# Editing a minibinder against a bacterial amidinotransferase

Target, a bacterial amidinotransferase: MFSAAGFTHAIVRKPGLNFADGITTAALGTPDYATVLDQHAAYISTLQQLGLTVIELDPLPAHPDAHFVEDPAVIVPEVAVLANMGAPARQGEEAAMAPVLAKYRALVHVEPPGTFDGGDVLVVEKHCMIGLSERTNQCGARQLGETLARYGYRWDAIPVGAGLHFKSSVNYVGKNALLIDATFVDHPAFAGYDNLVIDPDEAYAANTLWINGHLLMPAGFPKTKAQLATLEQPIIELETSELRKMDGGLTCLSLRF

Starting binder: MIEFEFTDEEEAKALSARLRELAAEEAAENGLDDGDGASAYMIIYETKYDGDTPTYYVTVSRR

Modelled complex:
């Protein structure tokens, strides 16, 4: 399914009026709600232009981070796996995802004491790379990885260290290439890929999303754009200024399947 | 592999939680670290839908 022919659907959730109350380490100021909505709408329009049917969910008033729908679940052709979220404030978001995911997949539930956030989970074809972080522990990674192994996936657990999710630092960019933070250079899980090492001055641009042969990247990162251009795939730049204030990137805004 | 089927979500969750506790006790008795799923057993809690009707499954298998 995660072949070049790719994705047909995306699930997104509209940012709620309380999104500025979400978890952040960015220290980049308070996001502007009207601008968040414009940036989110442009993201949805781009997914639609790329041929995806977009399923738009309403905000969750109890969960200011709920528009980051990548975190509550992992979805692959064979199954959807609901997280036990690592951050207490986000627990319960996975239950809100269950009805929409159930229309497309059987659901497997990661259970205590295991935790994971989908932002720590990178799936490339039949390879599942799971970041071990403050949000995703080894028990959760094992439950997720063993579930996918039943369907022929191989999986690797990769220490991420302190900080945000694995996919803040590592993403698949097509053409058997990973866009990676320098701290992951030579990691054995990446041995089968070509690695593009991001310049530290442009670290946020690791939040690049590959969809159906196109690269969606945050606007304003010319070094990273030049690196990605070597892959000879169409590049679409999107404004993400307000999402970045809440530690969000392009991969965080949807589940693609 | 042994699979238990339920129509009641709370019964399925209770069995899954109890099975994880038993697996952890066995692992501790055998000198294994079980806080991260290292026990001799894999427990999977799964929900499948027929239309809007869920059925809940708890699967136990030996690693």
């Amino acid at each position: 399914m995660f072949s070049a022919a790719g994705f047909t659907h995306a699930i997104v959730r509209k940012p709620g009026l309380n999104f500025a109350d979400g978890i952040t380490t960015a220290a980049l100021g308070t996001p502007d709600y009207a601008t968040v909505l414009d940036q989110h709408a442009a993201y949805i329009s781009t997914l639609q232009q790329l041929g995806l049917t977009v399923i738009e969910l309403d905000p969750l008033p109890a969960h200011p981070d709920a528009h980051f729908v990548e975190d509550p679940a992992v979805i692959v052709p064979e199954v959807a796996v609901l997280a036990n979220m690592g951050a207490p404030a986000r627990q319960g978001e996975e239950a809100a995802m269950a009805p929409v995911l159930a229309k497309y997949r059987a659901l497997v539930h990661v259970e205590p004491p295991g935790t994971f956030d989908g932002g720590d989970v990178l799936v490339v074809e039949k390879h599942c790379m799971i970041g071990l972080s403050e949000r995703t522990n080894q028990c959760g990674a094992r439950q997720l990885g063993e579930t996918l192994a039943r369907y022929g996936y191989r999986w690797d657990a990769i220490p991420v260290g302190a900080g945000l999710h694995f996919k803040s630092s590592v993403n698949y960019v097509g053409k058997n290439a990973l866009l990676i933070d320098a701290t992951f250079v030579d990691h054995p899980a990446f041995a089968g890929y070509d690695n593009l090492v991001i310049d530290p001055d442009e670290a946020y641009a690791a939040n690049t999303l590959w969809i159906n042969g196109h690269l969606l990247m945050p606007a304003g990162f010319p070094k990273t754009k030049a690196q990605l251009a070597t892959l000879e795939q169409p590049i679409i730049e999107l404004e993400t200024s307000e999402l970045r204030k809440m530690d969000g990137g392009l991969t965080c805004l949807s589940l693609r399947f | 592999m042994i699979e238990f089927e339920f129509t009641d979500e709370e019964e399925a969750k209770a069995l899954s939680a109890r099975l994880r506790e038993l697996a952890a006790e066995e692992a501790a008795e055998n000198g294994l670290d079980d806080g991260d799923g290292a026990s001799a057993y894999m427990i999977i809690y799964e929900t499948k839908y027929d239309g809007d009707t869920p059925t809940y499954y708890v699967t136990v298998s030996r690693r």

All structures and binding changes described here were predicted by computation rather than observed in experiments.

## Trial 1: R20→T, K48→S and Y49→Q

In the binder's first helix, R20 formed a salt bridge with target E111 and a hydrogen bond with target Q143. On its second strand, K48 and Y49 rested against target A106 and A102, respectively. With these edits swapped in, the predicted binder ended up much weaker. No reliable pose emerged, perhaps partly because threonine could not replace the salt bridge. The starting binder remained the parent sequence.

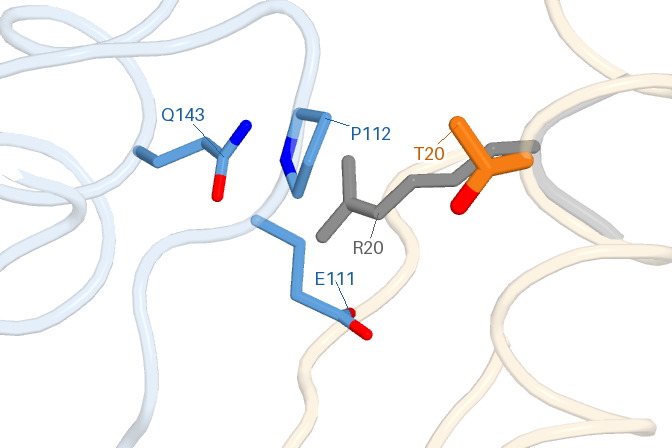
R20→T overlaid on the parent's pose, with the old side chain gray, the new one orange, and target E111, P112 and Q143 blue. Here and below, any dashes link polar atoms that lie close in one sampled model; the text follows the consensus of the predictions, so the two can differ.

## Trial 2: D36→Y and A38→Q

Binder loop residue D36 lay against target Q138 and C139, its backbone hydrogen-bonded to target R142, which binder A38 grazed. What these edits did to predicted binding was weaken it sharply, and they were discarded. The pose became uncertain; added bulk or lost negative charge may have disturbed the loop.

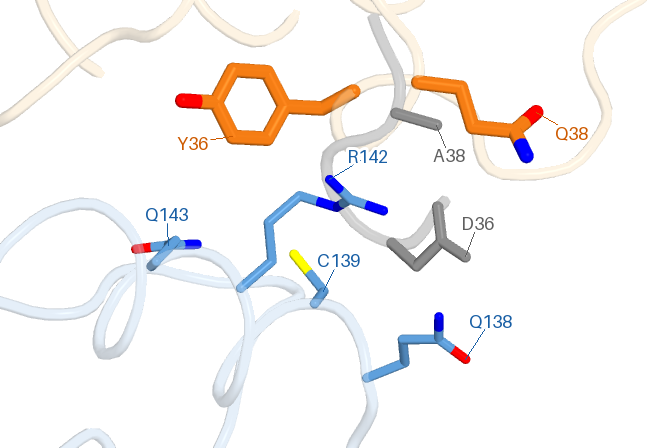
D36→Y and A38→Q overlaid on the parent's pose, beside target Q138, C139 and R142.

## Trial 3: Y45→E

On the binder's second strand, Y45 paired its backbone with target H109 and packed against both H109 and E111. When the edit was applied, modelled binding weakened greatly, so tyrosine stayed. No dependable pose remained, plausibly because the new carboxylate repelled target E111.

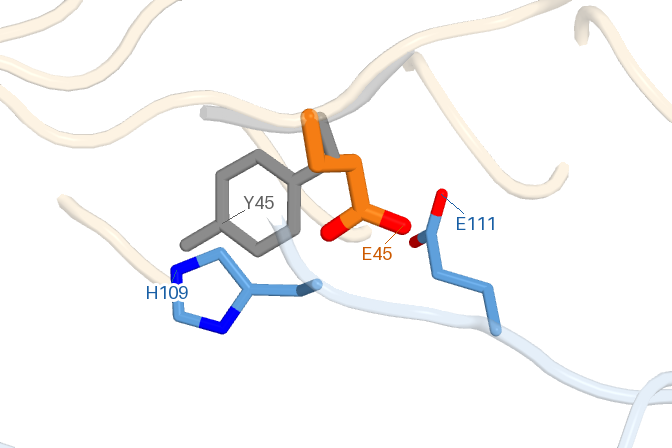
Y45→E overlaid on the parent's pose, beside target H109 and E111.

## Trial 4: D36→Q and E46→K

Binder D36 met target Q138, C139 and R142, while second-strand E46 touched target V108. Swapping in this pair gave a much weaker predicted binder, which was dropped. Its placement was unresolved, but both edits removed negative charge, which may have mattered near target R142.

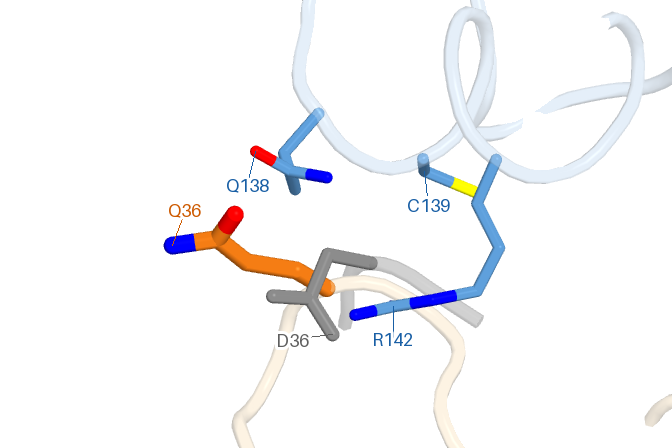
D36→Q beside target Q138, C139 and R142.

## Trial 5: G37→Y, M42→E and Y45→F

The backbone of binder loop residue G37 hydrogen-bonded to target R142. On the second strand, M42 touched target E146, and Y45 touched target H109 and E111. The edits greatly weakened computed binding and were rejected. Without a trustworthy pose, loop crowding and repulsion from target E146 were only possible explanations.

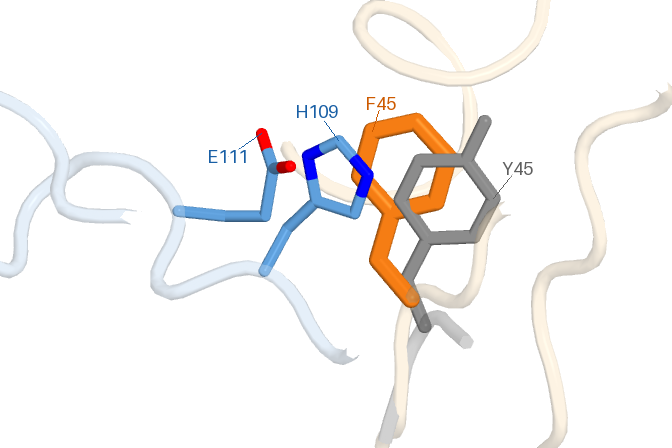
Y45→F beside target H109 and E111.

## Trial 6: M1→N

The binder's first residue had no lasting target contact. When the edit was applied, predicted binding persisted essentially unchanged, and the parent sequence was retained. Asparagine found no steady partner either. Binder D36 lost its backbone hydrogen bond to target R142, suggesting that this bond was dispensable.

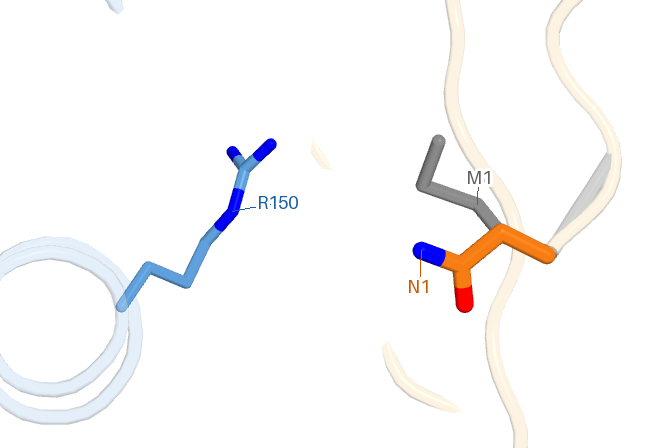
M1→N shown with target R150.

## Trial 7: T59→S

T59, on the binder's third strand, did not consistently reach the target. With serine swapped in, the design was predicted to bind much like the parent sequence and was not adopted. S59 merely brushed target R150, apparently too lightly to matter.

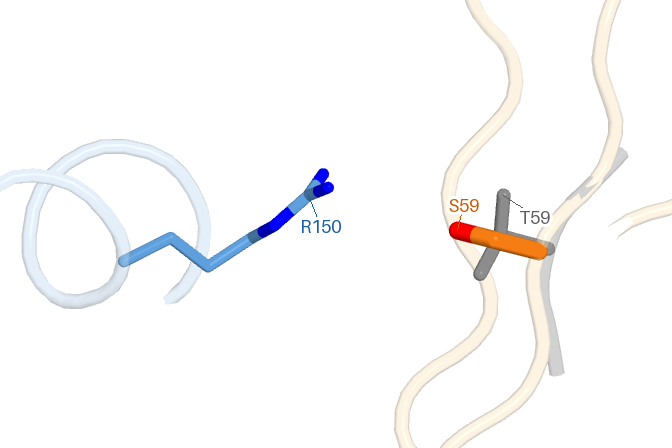
T59→S beside target R150.

## Trial 8: S16→L, G37→L and T47→I

Binder S16, in the first helix, hydrogen-bonded to target E111, and the G37 backbone to target R142. Second-strand T47 paired backbones with target L107 and hydrogen-bonded to target H109. The effect on modelled binding was a large loss, and none of the edits was kept. No clear pose formed, possibly because hydrocarbon replaced hydrogen-bonding hydroxyls while the loop lost flexibility.

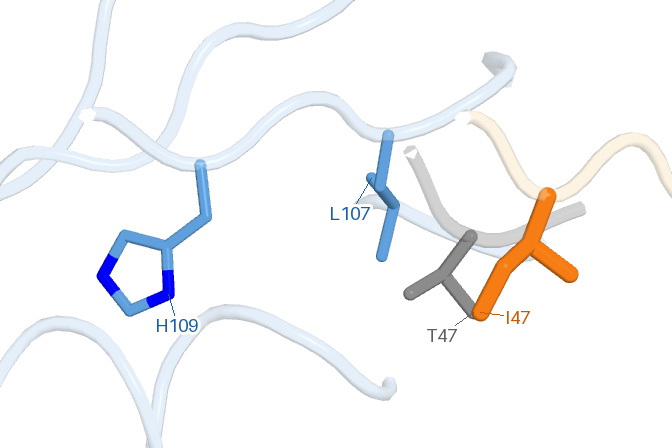
T47→I beside target L107 and H109.

## Trial 9: M42→T

Binder M42 leaned on target E146. When threonine replaced it, expected binding stayed about level, so methionine remained. T42 kept the packing and added a hydrogen bond to target E146, while binder D36 lost its backbone bond to target R142. A new hydrogen bond thus did not guarantee a gain.

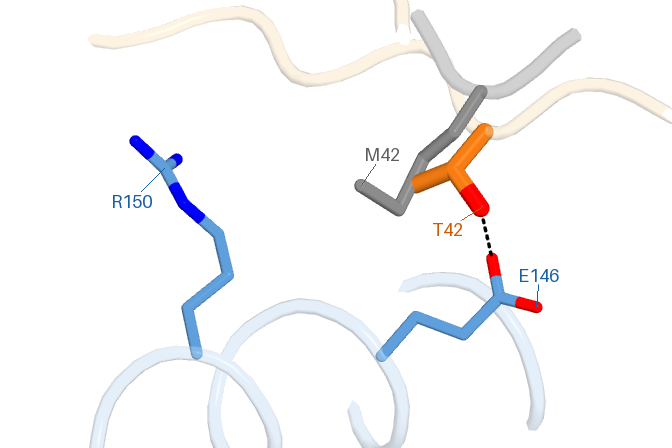
M42→T beside target E146 and R150.

## Trial 10: R20→K

Binder R20 engaged target E111 and Q143. With lysine swapped in, predicted binding ended up far weaker, and arginine stayed. The binder could not be placed reliably. Since positive charge was preserved, arginine's reach and broad hydrogen-bonding guanidinium group probably mattered.

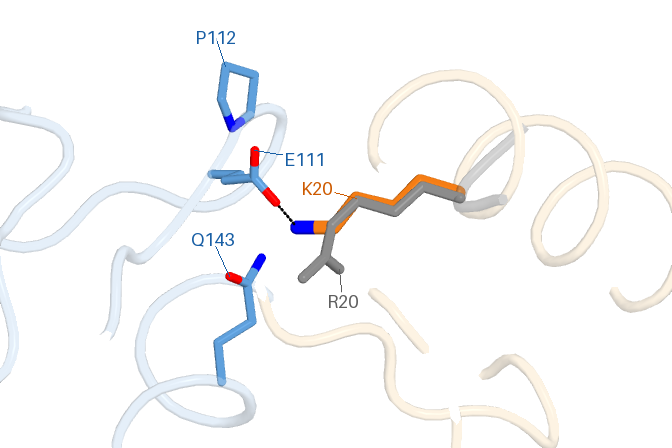
R20→K beside target E111, P112 and Q143.

## Trial 11: G35→N and T47→I

Binder loop residue G35 had no regular partner, whereas T47 bonded to target L107 and H109. What the pair did to computed binding was weaken it severely, and both were dropped. No convincing pose remained. Losing either threonine's hydroxyl or glycine's backbone freedom could have been responsible.

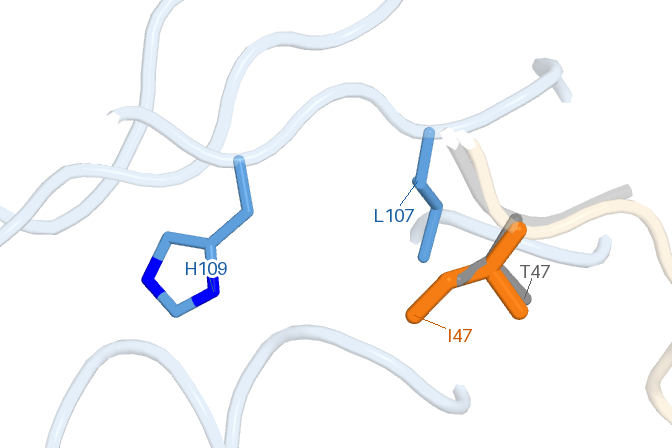
T47→I beside target L107 and H109.

## Trial 12: E46→M, T59→S and R63→K

Binder E46 touched target V108, and T59 lacked a steady contact. Terminal R63 formed a salt bridge with target E146 but lay near the like charge of target R142. When the edits were applied, predicted binding strengthened, and this became the parent sequence.

M46 covered target A106 and V108, S59 grazed target R150, and K63 packed against target E146, keeping both the bridge and the nearby like charge. Binder D36 gained a salt bridge to target R142, while the hydrogen bonds from R20 to target Q143 and G37 to target R142 disappeared. Methionine plausibly suited the nonpolar patch better than glutamate, although its contribution was not isolated.

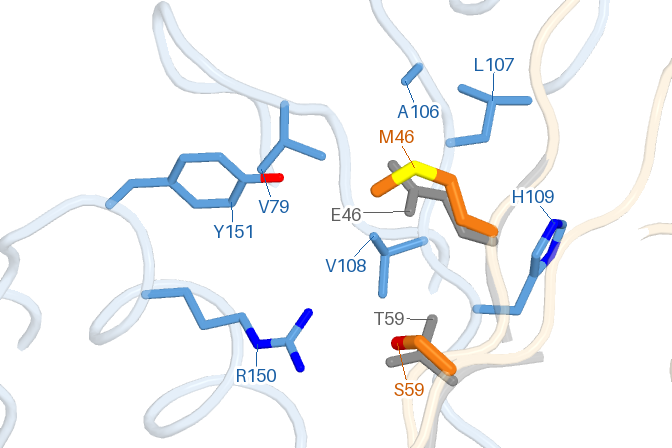
E46→M and T59→S with target residues including A106, V108 and R150.

## Trial 13: I44→H and K48→I

On the binder's second strand, I44 nestled against target V108 and R150, and K48 against target A106. Swapping in these edits left a far weaker predicted binder, which was set aside. Its pose was uncertain; polar histidine may have fitted poorly against valine, though the lysine edit could also have contributed.

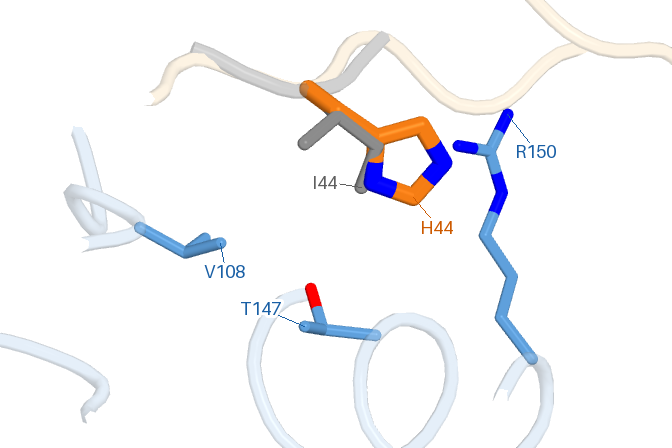
I44→H overlaid on the parent's pose, beside target V108, T147 and R150.

## Trial 14: Y45→R

Binder Y45 still lay against target H109 and E111. What arginine did to predicted binding was strengthen it greatly, and it entered the parent sequence. R45 preserved the backbone pairing and packing while adding a salt bridge to target E111. Charge complementarity would explain both this gain and the earlier loss with glutamate.

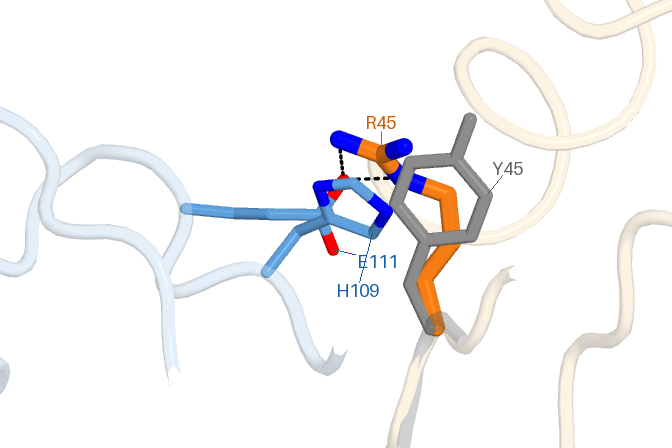
Y45→R beside target H109 and E111.

## Trial 15: S16→M, A38→D and T47→I

Binder S16 and T47 hydrogen-bonded to target E111 and H109, respectively, and A38 skimmed target R142. When the edits were applied, modelled binding fell steeply, so the parent sequence stood.

M16 and I47 replaced those hydrogen bonds with packing, although backbone pairing with target L107 survived. D38 touched target R142 but approached the negative target E146. Binder R20 lost its bridge to target E111 and its contact with Q143, and binder R45 stopped packing against E111. Disruption of this polar network was a likely cause.

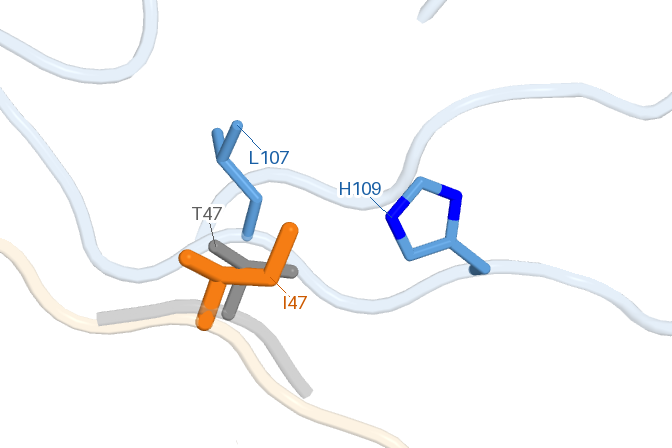
T47→I beside target L107 and H109.

## Trial 16: D36→E and M42→Q

Binder D36 touched target Q138 and formed a salt bridge with target R142, while M42 lay against target E146 and R150. With both edits swapped in, the predicted binder ended up stronger and became the parent sequence.

E36 still touched target Q138, and its backbone hydrogen-bonded to target R142 and the C139 backbone. Binder D34 took over the salt bridge. Q42 retained methionine's packing and hydrogen-bonded to the backbone of target E146. Either the rearranged loop contacts or the new amide could have supplied the gain.

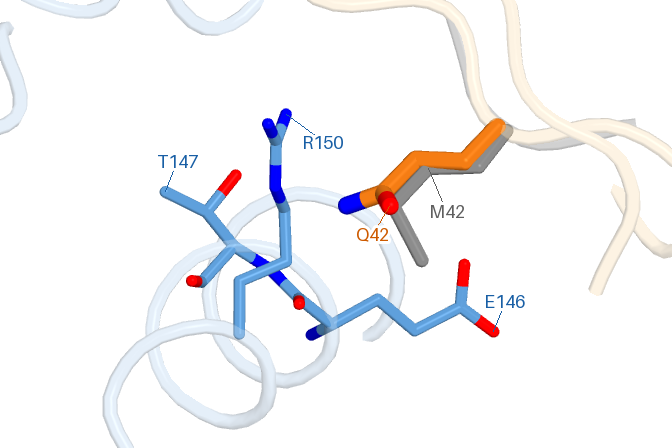
M42→Q beside target E146, T147 and R150.

## Trial 17: G37→P and Q42→R

Binder G37 lightly touched target C139 and R142, and Q42 engaged target E146 and R150. The pair's effect was to weaken computed binding drastically, and it was rejected.

R42 kept glutamine's contacts and added a salt bridge to target E146, while binder S59 gained a hydrogen bond to target R150. However, P37 only brushed target R142, E36 lost its backbone bond to target C139, and R20 stopped packing against target E111. Rigid proline may have distorted the loop, but neither edit was tested alone.

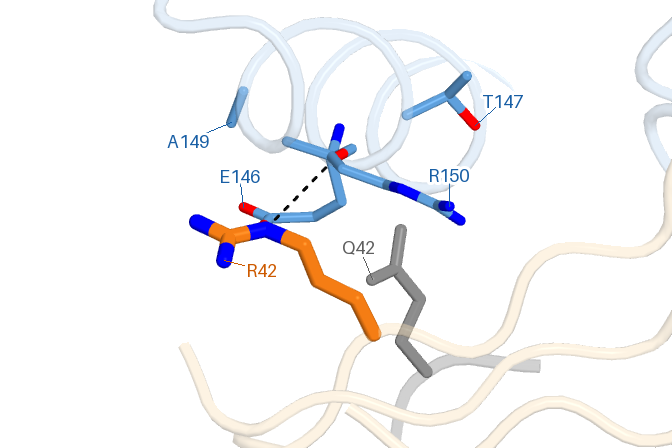
Q42→R beside target E146, T147, A149 and R150.

## The resulting design

The best design came from trial 16. It carried D36→E, M42→Q, Y45→R, E46→M, T59→S and R63→K, and was predicted to bind far better than the start, with a confidently modelled interface.

Final binder: MIEFEFTDEEEAKALSARLRELAAEEAAENGLDDGEGASAYQIIRMTKYDGDTPTYYVSVSRK

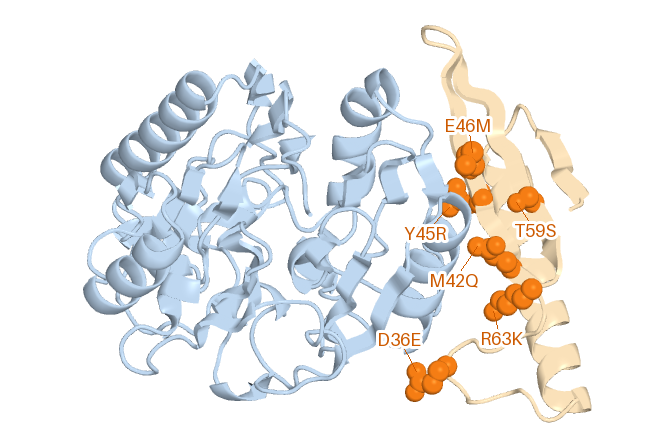
The final complex, with the target pale blue, the binder pale orange and side chains differing from the start as orange spheres.

## What this target wanted from a binder

The predictions favored a binder strand paired through positions 45 and 47 with the backbone of target H109 and L107. The clearest side-chain preferences were for arginine at binder positions 20 and 45, both facing target E111. Lysine at 20 and glutamate at 45 were each strongly disfavored.

Grouped edits gave more tentative guidance. They favored hydroxyls at binder positions 16 and 47 for target E111 and H109, and nonpolar side chains at 44 and 46 over target V108. They also favored an acidic loop at 34 and 36 near target R142, with glutamine at 42 and a positive residue at 63 beside target E146. Every variant that replaced binder G37 or put isoleucine at 47 had much weaker predicted binding, making both changes worth avoiding even though neither was isolated.